Side-chain substitutions in a minibinder directed at ApaG

The target is the protein ApaG from Alphaproteobacteria, possibly a single domain of it: MRSARSSSYKAGMSQNPVPPRLAADPEAALADAMEAAPRYEAITDDVTVVVRVFWLEDQSQPDEHHHAWAYHIRIENGGSETIQLLSRYWAITDGRGKTDHVHGDGVIGEQPVLAAGESFEYTSGVALPTPCGFMQGCYHMINPSSGARFEIAIPLFSLDSPHRLGLIH

The starting design is a minibinder of 71 residues: MSEEKKKELEKKIEEFRKFAKENGIDGKVFYEEEDGKAGQLIFRRKSDEKVIEKLRVMMIAILALFPFSFI

The predicted pose of the binder on its target:
């Protein structure tokens, strides 16, 4: 059933009526999905964290309780001093209200140093046993010249999918 | 992951690395199939917004091919 899933997205968040893998121009369809993706922002001490969230239909098996999303994060140093990301914390809550906590050094094996005006971007993913949930957290930072440590907020963002209504039914 | 998906994933990773390098952007891809960890991308900001936007699309396309189980 080549495109049967696309017809089930009437109540979904996506503005993409054809999955990118089935589109005549998959890269253009993915770019459109990026532009339409939900965007969340938090600012802490002139440091901006922007999150965009993407439902991954082809990586998900809802009938087997596996729902996957990608998220893209940009961290921009709008301040005047150099900062460095040391570690991350996530609180990940599924649709049943169960919260898992993740602590880790860096992001993707990196502890980026951002001079004034610099930014860093990365993409990662998450899976839930439920068709919806949310994530929130913070990054632990240091000012390398002063040694001062501080946290910057990661905005709470929703993990929504077109299969939430099906499970409620 | 199927051999076909692995081959497609490797091709997209190579395209991403080549494009980033040609434009002076530090880009990385991490993938550990045996540990079940999701692939992740890191790069530093460049001034050319059009280049960055294309890299973002490539990053999502790469991630969409990973068998993701990491939180």
């Amino acid at each position: 059933m080549r495109s049967a899933r696309s017809s089930s997205y009437k109540a979904g968040m996506s503005q993409n009526p054809v999955p990118p893998r089935l589109a005549a121009d998959p890269e253009a369809a993915l770019a459109d999905a990026m532009e339409a993706a939900p965007r969340y922002e938090a600012i802490t001490d002139d440091v901006t964290v922007v999150v965009r969230v993407f439902w991954l239909e082809d990586q998900s098996q809802p009938d087997e309780h596996h729902h996957a999303w990608a998220y893209h994060i940009r961290i921009e140093n709008g301040g005047s001093e150099t900062i460095q990301l040391l570690s991350r914390y996530w609180a990940i809550t599924d649709g049943r209200g169960k919260t898992d906590h993740v602590h880790g050094d860096g992001v993707i094996g990196e502890q980026p140093v951002l001079a004034a005006g610099e930014s860093f971007e990365y993409t990662s993913g998450v899976a839930l046993p439920t068709p919806c949930g949310f994530m929130q957290g913070c990054y632990h930072m240091i000012n390398p010249s002063s040694g001062a440590r501080f946290e910057i907020a990661i905005p709470l963002f929703s993990l929504d999918s077109p299969h939430r209504l099906g499970l409620i039914h | 992951m199927s051999e076909e998906k692995k081959k497609e994933l490797e091709k997209k990773i190579e395209e991403f690395r080549k494009f980033a390098k040609e434009n002076g952007i530090d880009g990385k891809v991490f993938y550990e199939e045996e540990d079940g960890k999701a692939g992740q991308l890191i790069f530093r900001r460049k001034s050319d917004e059009k280049v960055i936007e294309k890299l973002r699309v490539m990053m999502i396309a790469i991630l969409a091919l990973f068998p993701f189980s990491f939180i």

The site combines a target strand running through Glu121, Tyr122 and Thr123 with a nonpolar patch formed by Leu30, Ala31, Met34 and Phe54. The binder lays its second helix across both, while its first strand meets target Ile108 and Glu110. All structures and binding effects described here are computed, and however plausible, none has been measured.

Each candidate is compared with the working design, the best so far, and only an improvement is carried forward. Substituted residues belong to the binder, and their contact partners to the target.

1. M59F replaces a methionine in the second helix that packs against target Tyr122 and Thr123. The predicted effect is neutral. Phenylalanine keeps only the Thr123 contact, while salt bridges appear elsewhere, so losses and gains may cancel.

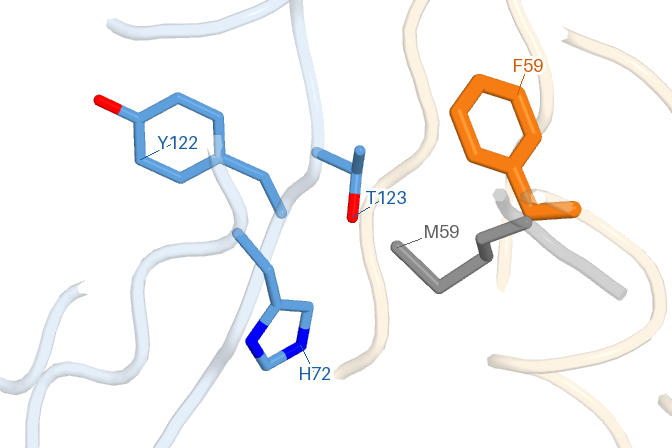
M59F near target His72, Tyr122 and Thr123, with the old side chain gray, the new one orange and target residues blue. Dashes in these pictures mark polar contacts in a single prediction; the discussion ignores those that don't recur across predictions.

2. L41A shortens a leucine in the second strand that only grazes target Ile108, Glu121 and Tyr122. The substitution is computed to be favorable and enters the working design. Alanine packs against Phe120 and Tyr122, which suggests that a small side chain lets the strand settle closer to the target.

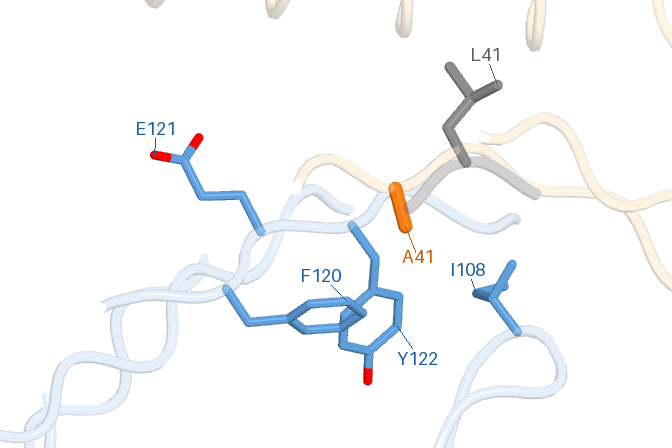
L41A with target Ile108, Phe120, Glu121 and Tyr122.

3. F30E puts a charge in the first strand, where phenylalanine rests on target Ile108 and Gly109. The candidate is level with the working design by the score. Glutamate still touches Ile108, and binder Lys28 gains a hydrogen bond to the Gly109 backbone. The aromatic ring appears dispensable.

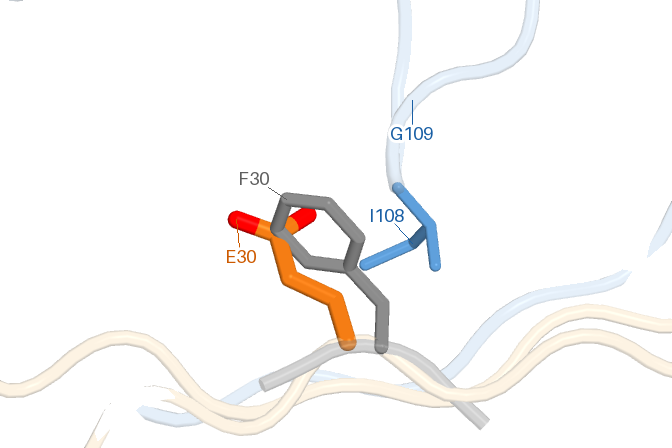
F30E beside target Ile108 and Gly109.

4. L63Q alters a leucine of the second helix that lies against target Ala70, Thr123 and Ser124. The predicted effect is positive, and Gln63 is retained. Glutamine preserves the packing on Ala70 and Ser124 and forms a hydrogen bond to Thr123. An amide probably suits this hydroxyl-bearing surface better than a purely nonpolar group.

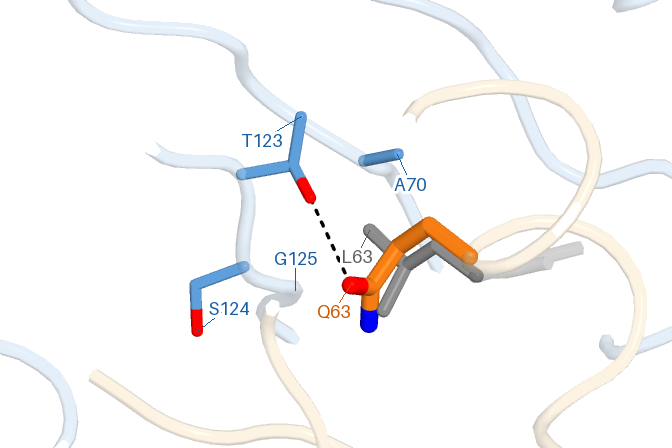
L63Q with target Ala70, Thr123, Ser124 and Gly125.

5. F43W enlarges a ring in the second strand that contacts target Glu110, Pro112 and Phe120. The substitution is computed to be neutral. Tryptophan meets the same three residues, so its extra area apparently finds little use.

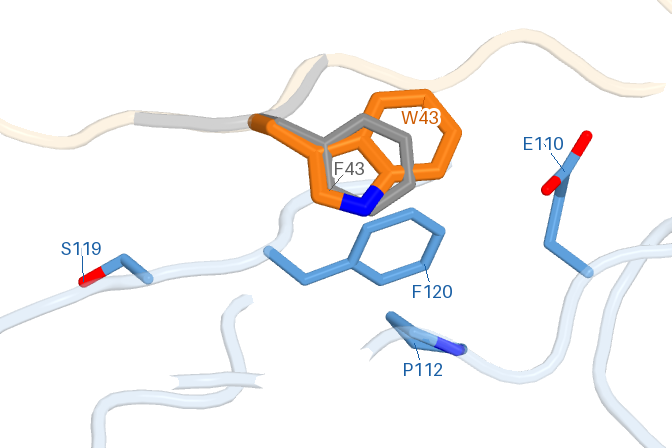
F43W among target Glu110, Pro112, Ser119 and Phe120.

6. V57A trims a valine in the second helix that packs on target Leu30 and Ala31. This candidate is inferior by the score. Alanine reaches only Leu30, and the likely cost is poorer coverage of the nonpolar face of the target helix.

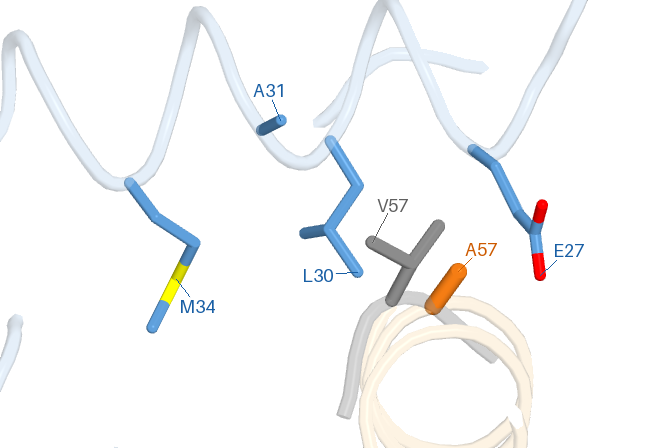
V57A facing target Glu27, Leu30, Ala31 and Met34.

7. G39D adds a side chain to the second strand where glycine makes only slight contact with target Ile108 and Thr123. The predicted effect is negative. Aspartate packs on Ile108 and Ser124 and hydrogen-bonds to the latter, but binder Ile60 loses Thr123. The cost of crowding a carboxylate against a nonpolar residue may outweigh the new bond.

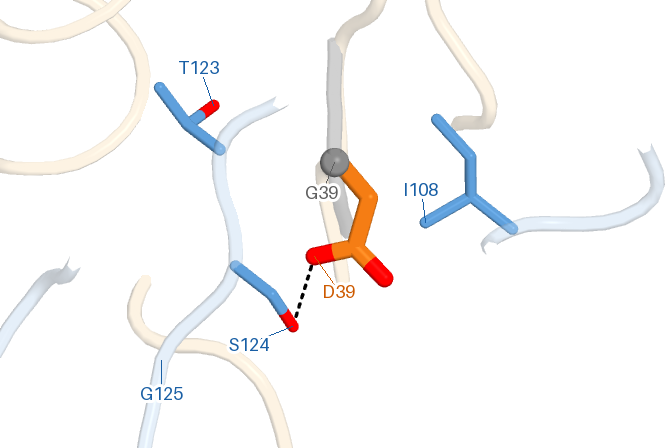
G39D with target Ile108, Thr123, Ser124 and Gly125.

8. L65I exchanges isomers in the second helix, at a leucine that brushes target Arg21 and Gln59. The substitution is computed to be unfavorable. Ile65 makes a backbone hydrogen bond to Gln59, so the contacts do not explain the result. The lower helix propensity of a β-branched residue is one possible cause.

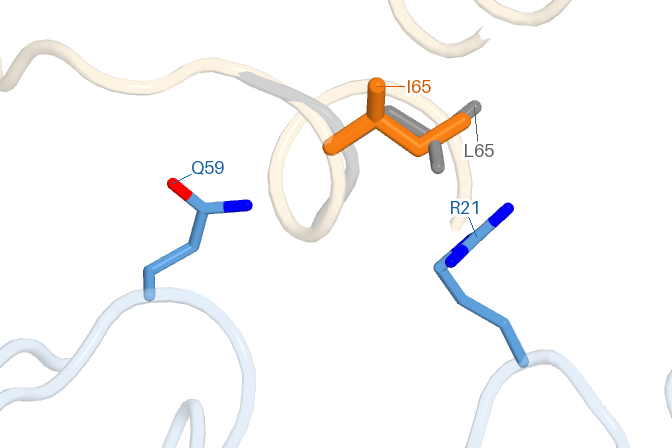
L65I near target Arg21 and Gln59.

9. S69R introduces a long, charged side chain into the binder's terminal loop, where serine scarcely reaches target Ala127. By the score, the candidate is inferior. Arginine finds no stable partner, and binder Lys37 now lies near the like-charged target Arg88. The loop may accommodate a large residue poorly.

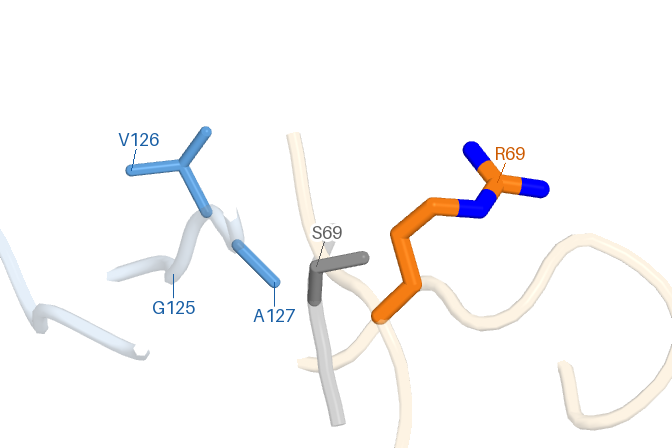
S69R beside target Gly125, Val126 and Ala127.

10. S69W places an aromatic ring at the same serine, with its marginal contact to target Ala127. The predicted effect is negative. Tryptophan packs on Ala68, Gly125 and Val126, but binder Ile60 loses both Leu30 and Thr123. Together with the arginine result, this suggests that bulk here disturbs the fit elsewhere.

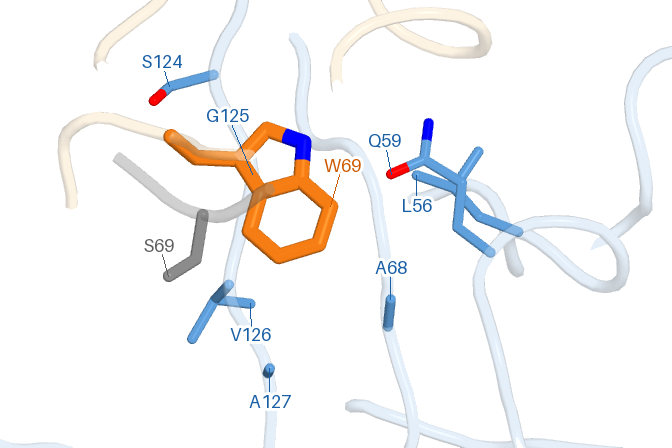
S69W with target residues including Ala68, Gly125, Val126 and Ala127.

11. M59L substitutes a branched side chain for the methionine lying on target Tyr122 and Thr123. It is computed to be strongly unfavorable. Leucine hardly reaches Thr123, and the binder's second strand loses packing, Ala41 with Tyr122 and Ile42 with Glu121. Since phenylalanine kept Thr123 and was tolerated in an earlier working design, the position seems to need reach as well as hydrophobicity.

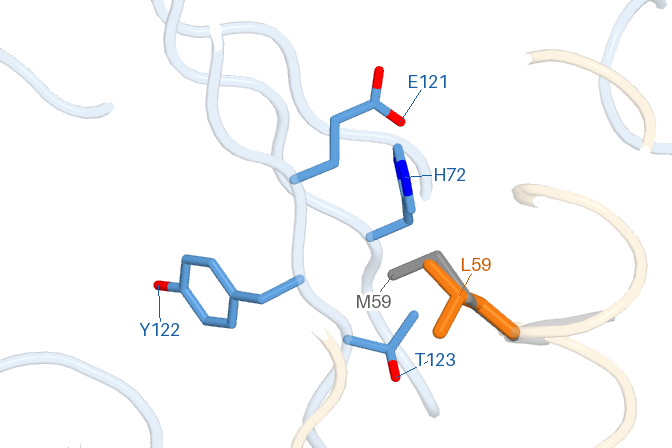
M59L with target His72, Glu121, Tyr122 and Thr123.

12. R44Y changes an arginine in the second strand whose backbone pairs with that of target Ser119. The candidate is superior by the score and becomes the working design. Tyrosine keeps the pairing, packs on Ser119 and Glu121, and hydrogen-bonds to Arg74 and Glu121. The gain plausibly comes from a ring that covers the strand and a hydroxyl that can both donate and accept hydrogen bonds.

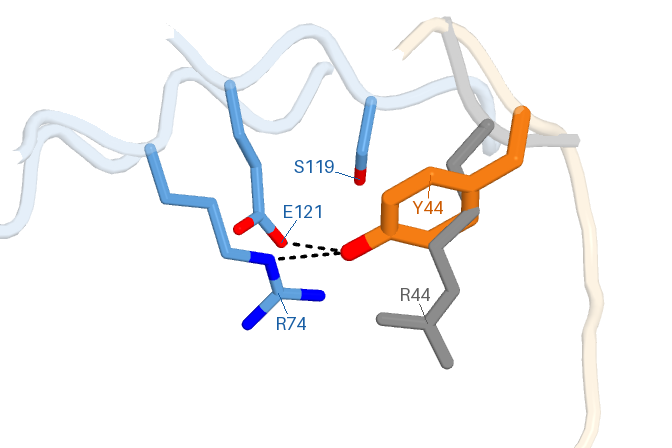
R44Y with target Arg74, Ser119 and Glu121.

13. K54M removes the charge from a lysine in the second helix that is in glancing contact with target Glu27. The predicted effect is negligible. Methionine remains just as marginal, consistent with a position at the rim of the interface.

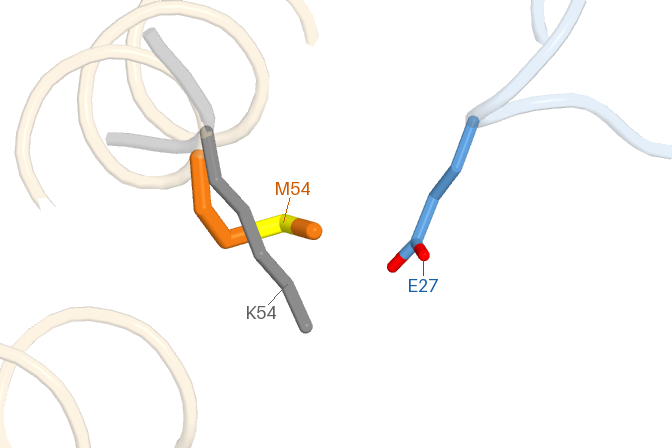
K54M near target Glu27.

14. I71M alters the binder's last residue, which packs on target Ile92 and Val102 and makes a backbone hydrogen bond to Arg88. The score does not separate this candidate from the working design. Methionine keeps the bond and Ile92 while trading Val102 for Val126, apparently an even exchange of nonpolar contacts.

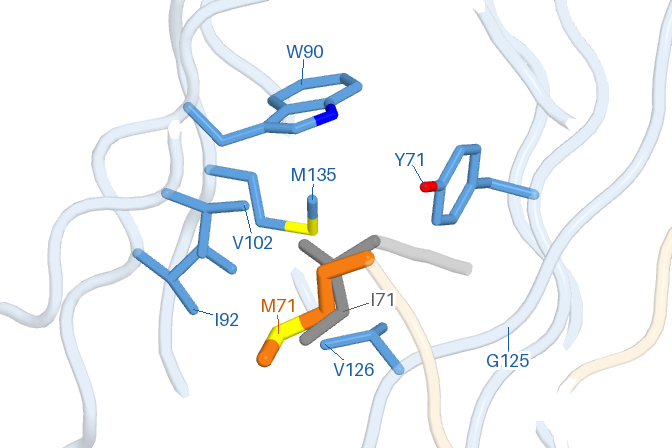
I71M among target residues including Trp90, Ile92, Val102 and Val126.

15. V57Y enlarges the valine that covers target Leu30 and Ala31. The substitution is computed to be neutral. Tyrosine adds Glu27 and Met34, but binder Ile60 loses Leu30 and binder Met59 loses Tyr122. Given the alanine result, valine seems large enough, and further bulk may merely displace its neighbors.

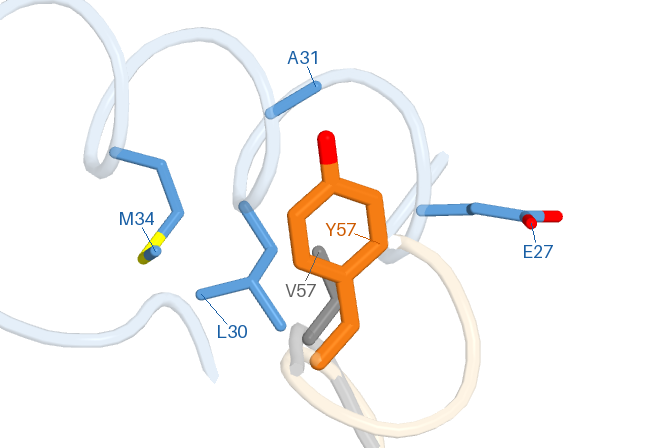
V57Y facing target Glu27, Leu30, Ala31 and Met34.

16. E53D shortens a glutamate in the second helix that sits near the like-charged target Glu35. The predicted effect is neutral. Aspartate has no lasting contact, and any relief of repulsion may be offset by the loss of a salt bridge between binder Arg45 and target Glu118.

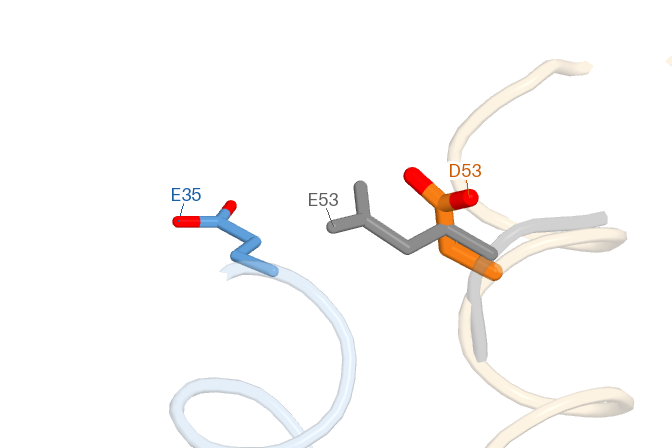
E53D near target Glu35.

17. Q40T replaces a glutamine in the second strand that hydrogen-bonds to target Thr123 through both backbone and side chain. The substitution is computed to be favorable and is carried forward. Threonine makes the same kinds of bond, while binder Gln63 regains its hydrogen bond to Thr123 and adds a backbone bond to target Gln59. A short, β-branched residue probably steadies the strand for pairing.

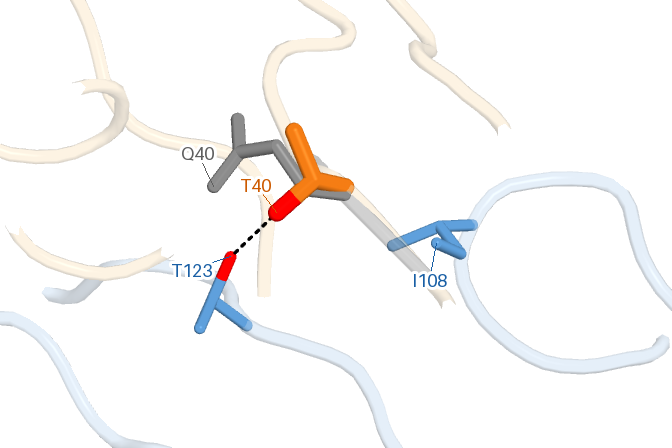
Q40T with target Ile108 and Thr123.

18. R45K modifies a loop arginine that hydrogen-bonds to the backbone of target Ala116 and packs on Glu118. The candidate is equivalent by the score. Lysine reproduces both contacts, so either long, basic side chain appears to serve.

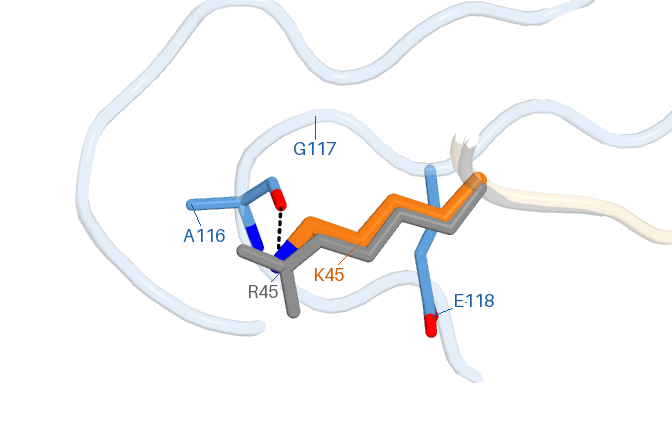
R45K beside target Ala116, Gly117 and Glu118.

19. F43R introduces a charge at the phenylalanine that now rests on target Leu114, Glu118 and Phe120. No appreciable effect is predicted. Arginine packs on Leu114 and Phe120 and hydrogen-bonds to the Val113 backbone. As with tryptophan, a large side chain that maintains contact with Phe120 seems sufficient.

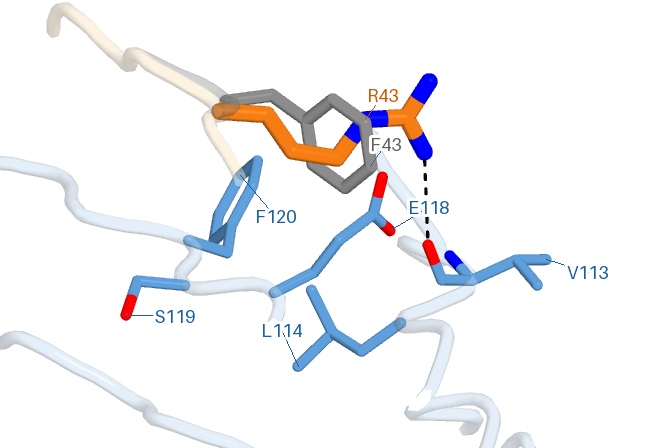
F43R with target Val113, Leu114, Glu118, Ser119 and Phe120.

The best design overall carries Q40T/L41A/R44Y/L63Q. It is far superior to the start by the score, and its interface is predicted with confidence.

Its sequence is: MSEEKKKELEKKIEEFRKFAKENGIDGKVFYEEEDGKAGTAIFYRKSDEKVIEKLRVMMIAIQALFPFSFI

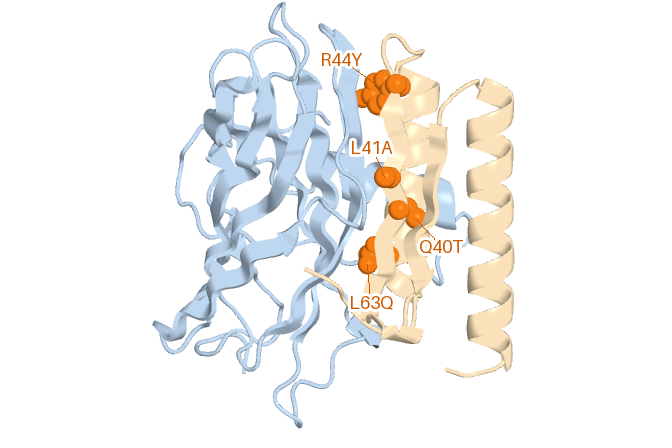
The final complex, with the target pale blue, the binder pale orange and the side chains that differ from the start as orange spheres.

The predictions favor a binder that pairs a strand with this target, matching binder Thr40, Ile42 and Tyr44 backbone to backbone with target Thr123, Glu121 and Ser119. Along that strand they favor a short, polar residue at 40, a small one at 41 against target Phe120 and Tyr122, and tyrosine at 44 over target Glu121. Binder position 43 accepts several large side chains, and 45 either arginine or lysine.

In the binder's second helix, the predictions favor at least the bulk of valine at 57, a long nonpolar residue at 59 that reaches target Thr123, and a hydrogen-bonding amide at 63. Binder Arg56 and Ile60, neither of which was varied, supply a salt bridge to target Glu121 and packing on target Met34 and Phe54, respectively. At the end of the binder, isoleucine or methionine at 71 covers target Ile92.

The binder substitutions predicted to be worth avoiding are leucine at 59 above all, then alanine at 57, aspartate at 39, isoleucine at 65 and bulky residues at 69. Added contacts appear to help only when the neighboring strand and helix stay well seated.